Q: The target is the CRISPR type III-B/RAMP module-associated protein Cmr5 from a Candidatus Bathyarchaeota archaeon: MSLKKMEKSGNSKFVDPRLLSNVFQHILSRRFADAERSIDELEVKIRERGYSEFASGFICALKGIVLMYRAGEQDTFISKLDLNNASMLKRYYREFLEHSKNKLHADYDCGYFSALAEFVHFALKNVDKKG

The starting binder is a nanobody, numbered sequentially along its chain: QVQLVESGGGLVQAGGSLRLSCAASGFTHDPLTMAWYRQAPGKEREWVAAIIVIVNLIKYADSVKGRFTISRDNAKNTVYLQMNSLKPEDTAVYYCYVKDDDKYWGQGTQVTVSA

A model of the two together, with the target as the first chain:
Amino acid sequence: MSLKKMEKSGNSKFVDPRLLSNVFQHILSRRFADAERSIDELEVKIRERGYSEFASGFICALKGIVLMYRAGEQDTFISKLDLNNASMLKRYYREFLEHSKNKLHADYDCGYFSALAEFVHFALKNVDKKG
Amino acid sequence: QVQLVESGGGLVQAGGSLRLSCAASGFTHDPLTMAWYRQAPGKEREWVAAIIVIVNLIKYADSVKGRFTISRDNAKNTVYLQMNSLKPEDTAVYYCYVKDDDKYWGQGTQVTVSA
Repeated sequence: MSLKKMEKSGNSKFVDPRLLSNVFQHILSRRFADAERSIDELEVKIRERGYSEFASGFICALKGIVLMYRAGEQDTFISKLDLNNASMLKRYYREFLEHSKNKLHADYDCGYFSALAEFVHFALKNVDKKG
Repeated sequence: QVQLVESGGGLVQAGGSLRLSCAASGFTHDPLTMAWYRQAPGKEREWVAAIIVIVNLIKYADSVKGRFTISRDNAKNTVYLQMNSLKPEDTAVYYCYVKDDDKYWGQGTQVTVSA
């Protein structure tokens, strides 16, 4: 089930937008234990509705973002991401969104990129609020 | 000006190996995606392998998994395609592809795999 299908159907929403926003807010506030618990809650709800490769990729990306921020490793996507650079965030958002809808990707990769797109989109909204 | 120059193609027997190179120059931004495509006579151009640079994610078409390896140098100026266990159906013109804000293609390099 793709985010595109979720937008077209009110009954088949892939993720609760409020729960997803909570995950990202916890990550950006460095509340990583809370972020992990929120991701686990989201995963449970997805499992109740039938697990898919899209969902597996989506969850993997969320967990990966938490891990990258917690570890503080160099040469990762997160270490290179400037959360105050709206131009960069817009470029990354468009690229991730394009990959999430590319039918040449397996559903797992589509889900993975969809979660990255949502994260960068959330970050971009925060820059717009500060500006 | 942006330039993509492929090299390393040629004639090889089935089971053999080739290494393709693509030297990229003239870019003003870091690339977002670097990839290889191929086109056999009478067929549409098809994707072979890609590096999604932002997240350092490497992807392969099912037909080449386990046989081909895409990589790039540390300076990020050159992308490679190591092709092992080549089959006659791998015969094609191979194209380098690089995307930043725009999409760029190389001129192609011929790979011919004889039975």

A: Every structure and binding effect described here is a computed prediction, not a measurement.

Q: The first round makes V53L, L57W and K59L in the binder's CDR2 loop. Is binding to the target enhanced?

A: Yes, it is predicted to be enhanced, and this becomes the working design. Where L57 touches only the target's F113, W57 lies against Y108, Y112 and F113 and hydrogen-bonds to D109. L59 gives up the lysine's salt bridge with D109 and rests against that residue and H105. Position 53 has no lasting contact either way. Elsewhere, the binder's L32 now reaches the target's R91, and its V55 reaches L116. Tryptophan's broad ring plausibly suits this aromatic patch, though no edit can be credited alone.

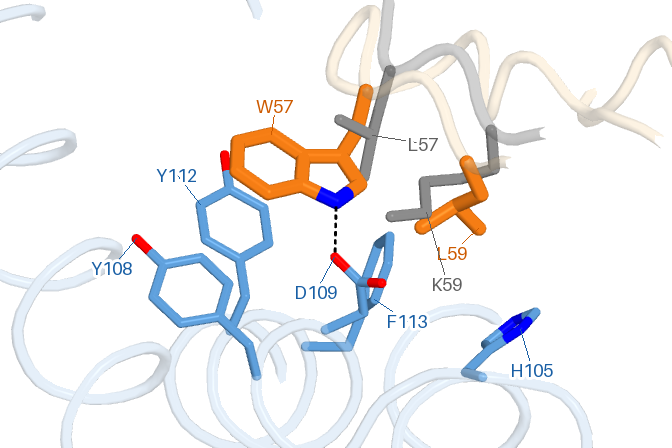
L57W and K59L, with old side chains gray, new ones orange, and the target's H105, Y108, D109, Y112 and F113 blue. Only one of the repeated predictions is pictured each time, with dashes for its possible hydrogen bonds; only those that persist from model to model count as bonds in the text.

Q: Does L32R, in CDR1, enhance binding of the nanobody?

A: No, it sharply reduces predicted binding. L32 sits against the target's R91 and E95, whereas the arginine variant has no reliable placement on the target. Arginine could in principle pair with E95, but it also brings a positive charge near R91 and may fit less well than compact leucine. L32 stays.

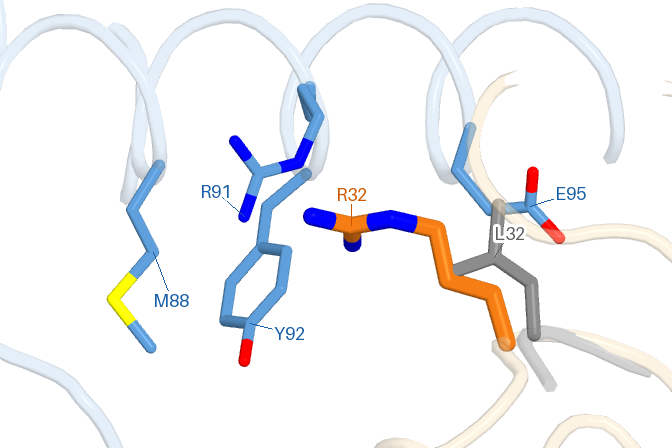
L32R beside the target's M88, R91, Y92 and E95.

Q: Is I54F in CDR2, with D100G and D101Y in CDR3, worth pursuing for binding?

A: No, it is predicted to bind far worse. In the working design, I54 nestles among the target's F77, Y92, E95 and F96, while D101 forms a salt bridge with R91 and D100 only grazes it. The variant's position is uncertain. A ring may not fit where isoleucine does, and tyrosine cannot keep the salt bridge, but these effects are inseparable here.

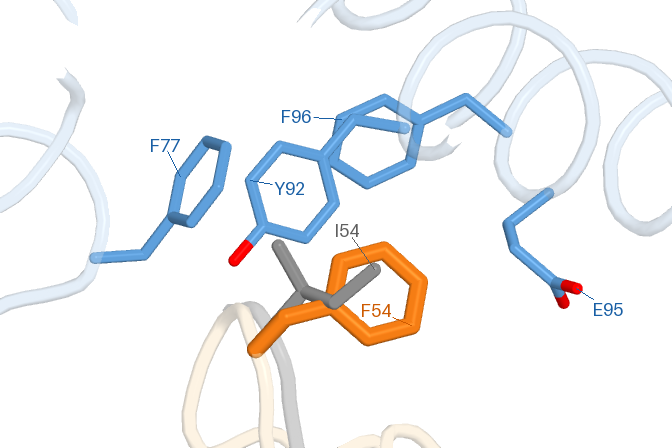
I54F among the target's F77, Y92, E95 and F96.

Q: Is binding enhanced by L32Y with D100S?

A: No, it is greatly diminished in the prediction. The edits replace the leucine lying against the target's R91 and E95 and remove a negative charge at the fringe of R91. No dependable binding arrangement emerges. Leucine's shape may matter, although D100S could contribute too.

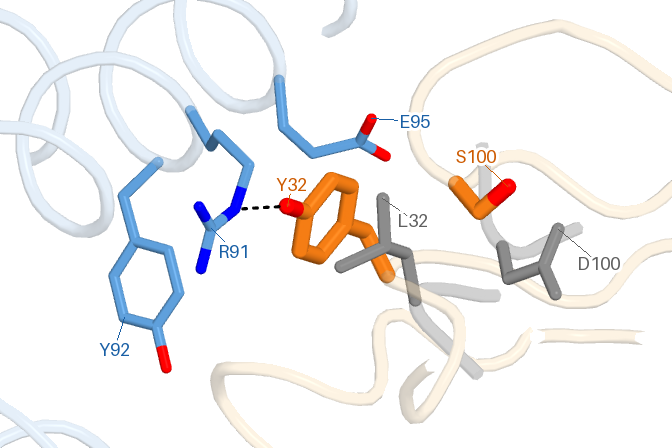
L32Y and D100S near the target's R91, Y92 and E95.

Q: Do I54A, W57R and L59K together enhance binding?

A: No, they reduce modelled binding severely, leaving the complex poorly defined. Alanine is probably too short to cover the target's F77, Y92 and F96 as I54 does, and arginine removes the ring that spans Y108, Y112 and F113. Lysine at 59 pairs with the target's D109 in the starting design, but restoring it does not rescue this combination.

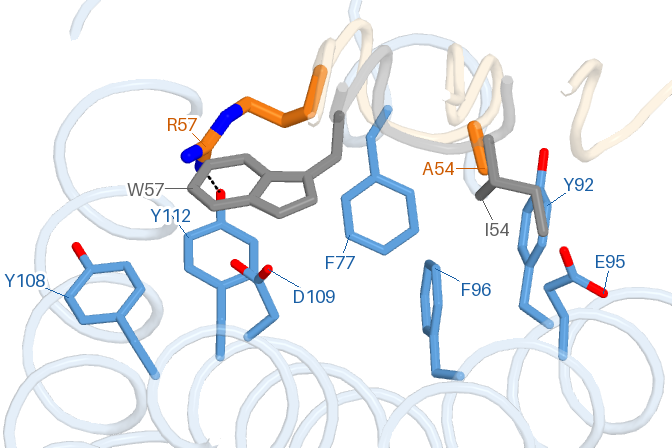
I54A and W57R with the target's F77, Y92, E95, F96, Y108, D109 and Y112.

Q: Is the variant with W57F, L59R and D101S worth pursuing?

A: No, it is expected to bind worse. F57 keeps only the target's F113, losing Y108, Y112 and the hydrogen bond to D109, for which phenylalanine has no side-chain donor. R59 makes a salt bridge with D109 but leaves H105. S101 gives up the bridge to R91 and just brushes R94. The binder's D30 gains a backbone hydrogen bond to R91, while its V55 loses L116. The new polar contacts apparently do not repay the losses, so the working design stands.

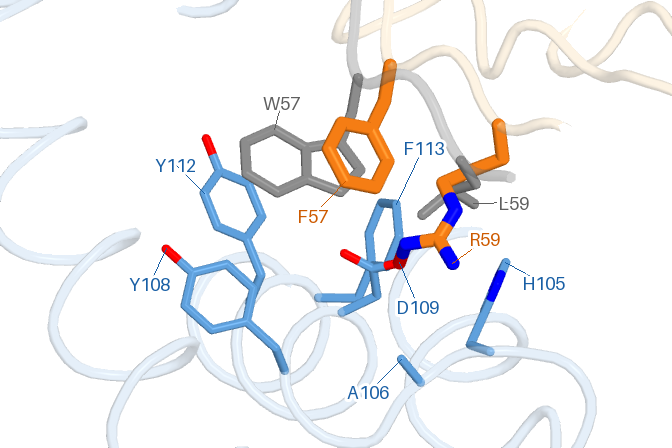
W57F and L59R with the target's H105, A106, Y108, D109, Y112 and F113.

Q: Is binding enhanced by L32N with D100T?

A: No, the prediction is much weaker, with no clear docking position. Asparagine is close to leucine in size but polar, so it may be a poor partner for the carbon-rich stems of the target's R91 and E95. Threonine also removes the charge at 100, which leaves the cause open.

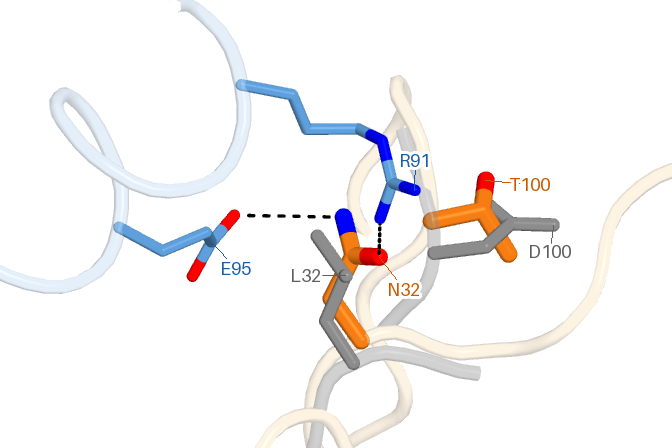
L32N and D100T beside the target's R91 and E95.

Q: Does L32M with D100Q enhance binding?

A: No, computed binding falls steeply, and the nanobody cannot be placed with confidence. Methionine preserves a hydrophobic side chain beside the target's R91 and E95, so that property alone does not secure this variant. Leucine's branching may count, or D100 may matter more than its faint contact with R91 suggests. The contacts do not settle it.

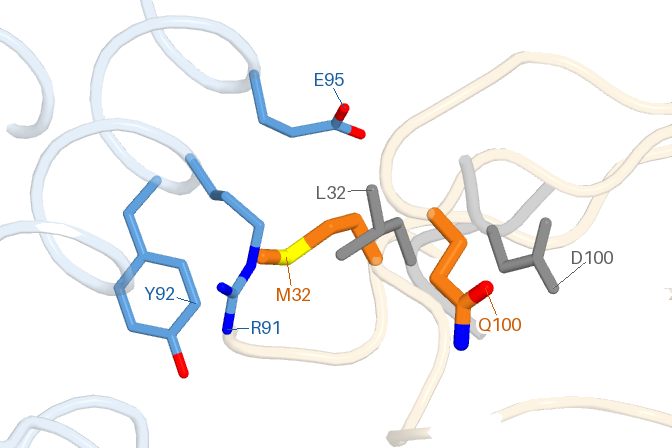
L32M and D100Q near the target's R91, Y92 and E95.

Q: Is L32H with I54F worth pursuing?

A: No, it is predicted to bind much worse, without a trustworthy pose. Both edits put flat rings in place of branched aliphatic side chains, one against the target's R91 and E95, the other among F77, Y92, E95 and F96. A shape mismatch at either site could be responsible.

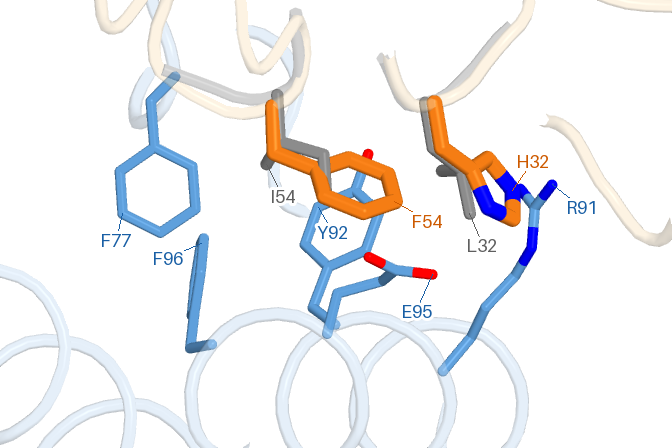
I54F and L32H, laid onto the earlier design's pose, with the target's F77, R91, Y92, E95 and F96.

Q: Is binding enhanced by I52P in CDR2 together with D101E?

A: No, predicted binding is greatly diminished, and the arrangement becomes uncertain. I52 rests on the target's H99 and F113, and proline there may distort the backbone leading into the loop. Glutamate keeps the charge that D101 offers the target's R91, but with a longer reach. Neither edit can be singled out.

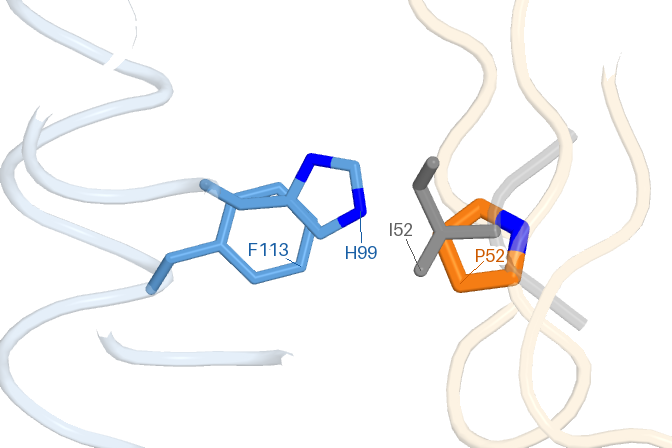
I52P beside the target's H99 and F113.

Q: Does I52V alone enhance binding?

A: Yes, it enhances predicted binding by a large margin and becomes the working design. V52 keeps the contacts I52 makes with the target's H99 and F113, and the binder's L59 now reaches F113 as well. Valine is branched and hydrophobic like isoleucine but one carbon smaller, which may let the loop settle more snugly. The contact changes are modest for so large a gain.

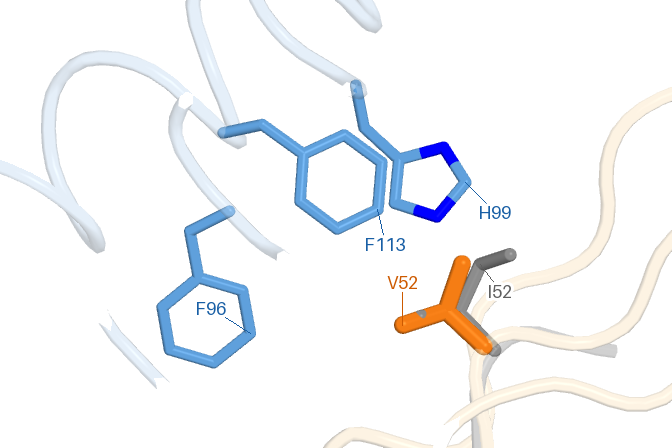
I52V with the target's F96, H99 and F113.

Q: Is the combination of V52T, I54F and L59D worth pursuing?

A: No, it is expected to bind far worse, and no convincing complex forms in the model. Threonine resembles valine in shape but brings a hydroxyl toward the target's H99 and F113. Aspartate replaces a leucine touching H105, D109 and F113, and could repel D109. With phenylalanine also entering the aromatic cluster around position 54, there are several plausible causes.

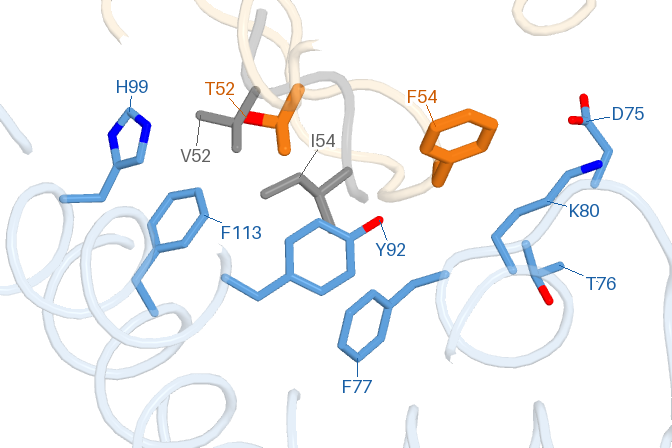
I54F and V52T with the target's D75, T76, F77, K80, Y92, H99 and F113.

Q: Is binding enhanced by L32Y with D101Y?

A: No, it is heavily diminished in the model, with no secure placement. In the current working design, L32 lies against the target's Y92 and E95, and D101 pairs with R91. Two bulky tyrosines probably disturb that fit, and the charge pair cannot survive.

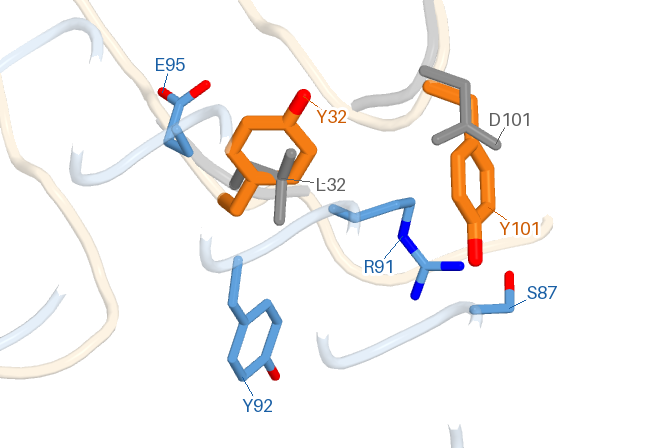
L32Y and D101Y, laid onto the earlier design's pose, with the target's S87, R91, Y92 and E95.

Q: Does V52H enhance binding?

A: No, it cuts predicted binding drastically and leaves the pose unresolved. This lone edit puts a larger, polar ring where valine meets the target's H99 and F113. Given valine's advantage over isoleucine, the likely reading is a tight space that suits a small hydrophobic side chain.

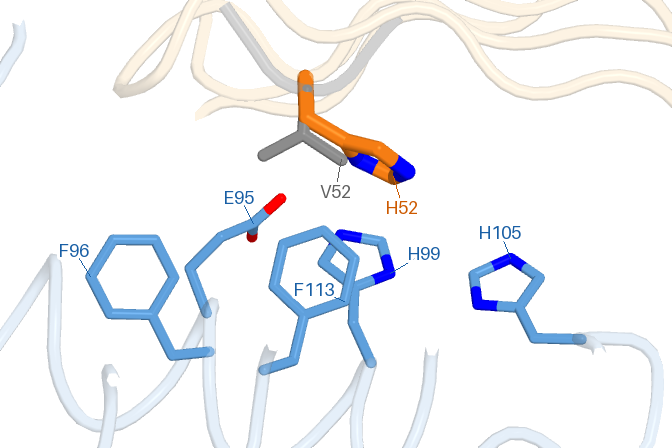
V52H among the target's E95, F96, H99, H105 and F113.

Q: Is D30E with P31I, both in CDR1, worth pursuing?

A: Yes, it is predicted to bind better, and both edits enter the working design. D30 only skims the target's K80. E30 forms a salt bridge and a backbone hydrogen bond with R91, and both lies against and hydrogen-bonds to Y92. The binder's D101 also gains packing against R91. Position 31 has no persistent contact before or after. Glutamate's extra reach may explain the gain, but removing proline could also help by freeing the loop.

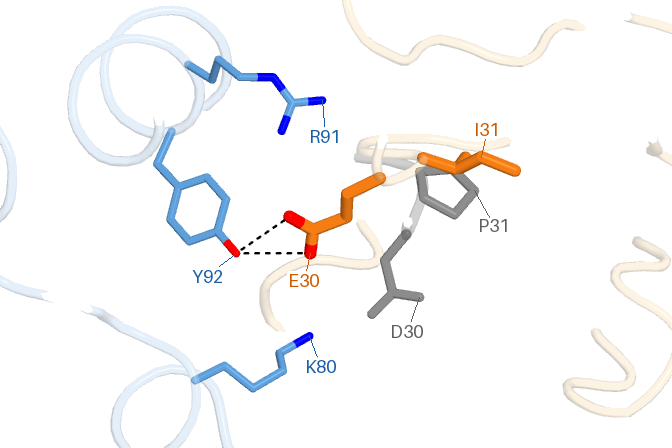
D30E and P31I near the target's K80, R91 and Y92.

Q: Is binding enhanced by L32R, T33R and D101V?

A: No, it is predicted to be far weaker, with the nanobody's position in doubt. The edits replace L32, which touches the target's R91, Y92 and E95, along with T33, which hydrogen-bonds to E95 and H99, and D101, which pairs with R91. Adding long cationic side chains while removing an acid probably suits the area around R91 poorly. L32R is damaging alone in an earlier round, so the other two edits' shares are unknown.

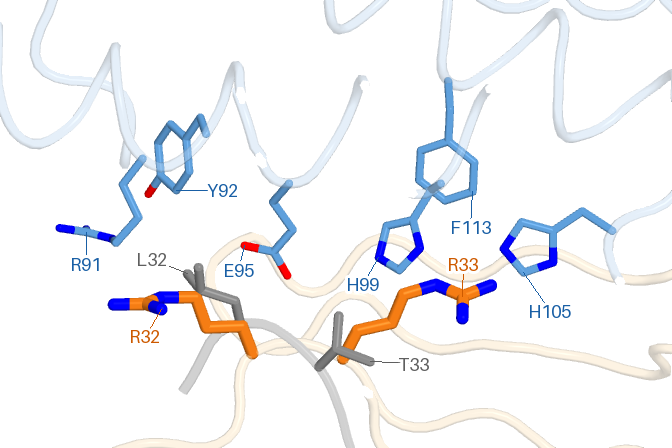
L32R and T33R with the target's R91, Y92, E95, H99, H105 and F113.

Q: Which design is best overall?

A: The one carrying D30E, P31I, I52V, V53L, L57W and K59L. It has a confidently modelled interface and is predicted to bind far better than the start: QVQLVESGGGLVQAGGSLRLSCAASGFTHEILTMAWYRQAPGKEREWVAAIVLIVNWILYADSVKGRFTISRDNAKNTVYLQMNSLKPEDTAVYYCYVKDDDKYWGQGTQVTVSA

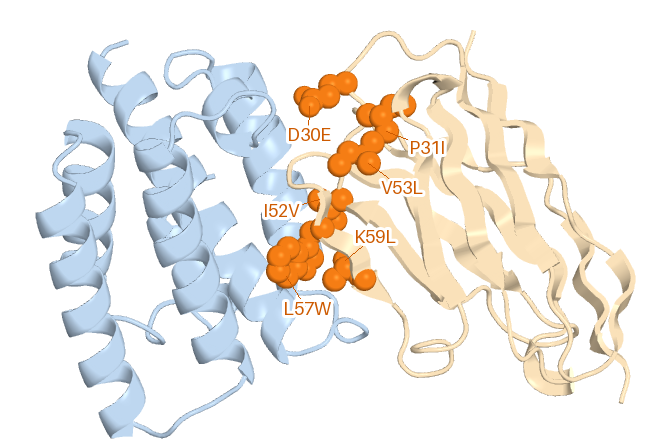
The final complex, with the target pale blue, the binder pale orange, and side chains that differ from the start as orange spheres.

Q: What does this target want from a binder?

A: The predictions favor hydrophobic CDR2 side chains fitted to its largely aromatic, helical face. Small V52 meets the target's H99 and F113, while I54 and V55 cover F77 and F96. Broad W57 spans Y108, Y112 and F113 and hydrogen-bonds to D109. L59 rests on H105, D109 and F113, and the framework's W47 lies against L104 and H105.

Alongside that patch, they favor matched polar partners: the binder's acidic E30 and D101 for the target's R91, T33 for E95 and H99, and basic K99 for E95 and E98. Leucine at 32 supplies packing against R91, Y92 and E95.

The clearest things to avoid are arginine at 32 and histidine at 52, each damaging alone. Every variant that replaces L32, I54, W57, D100 or D101 also fares worse in the predictions, though nearly all carry several edits, so keeping those residues is prudent rather than individually proven.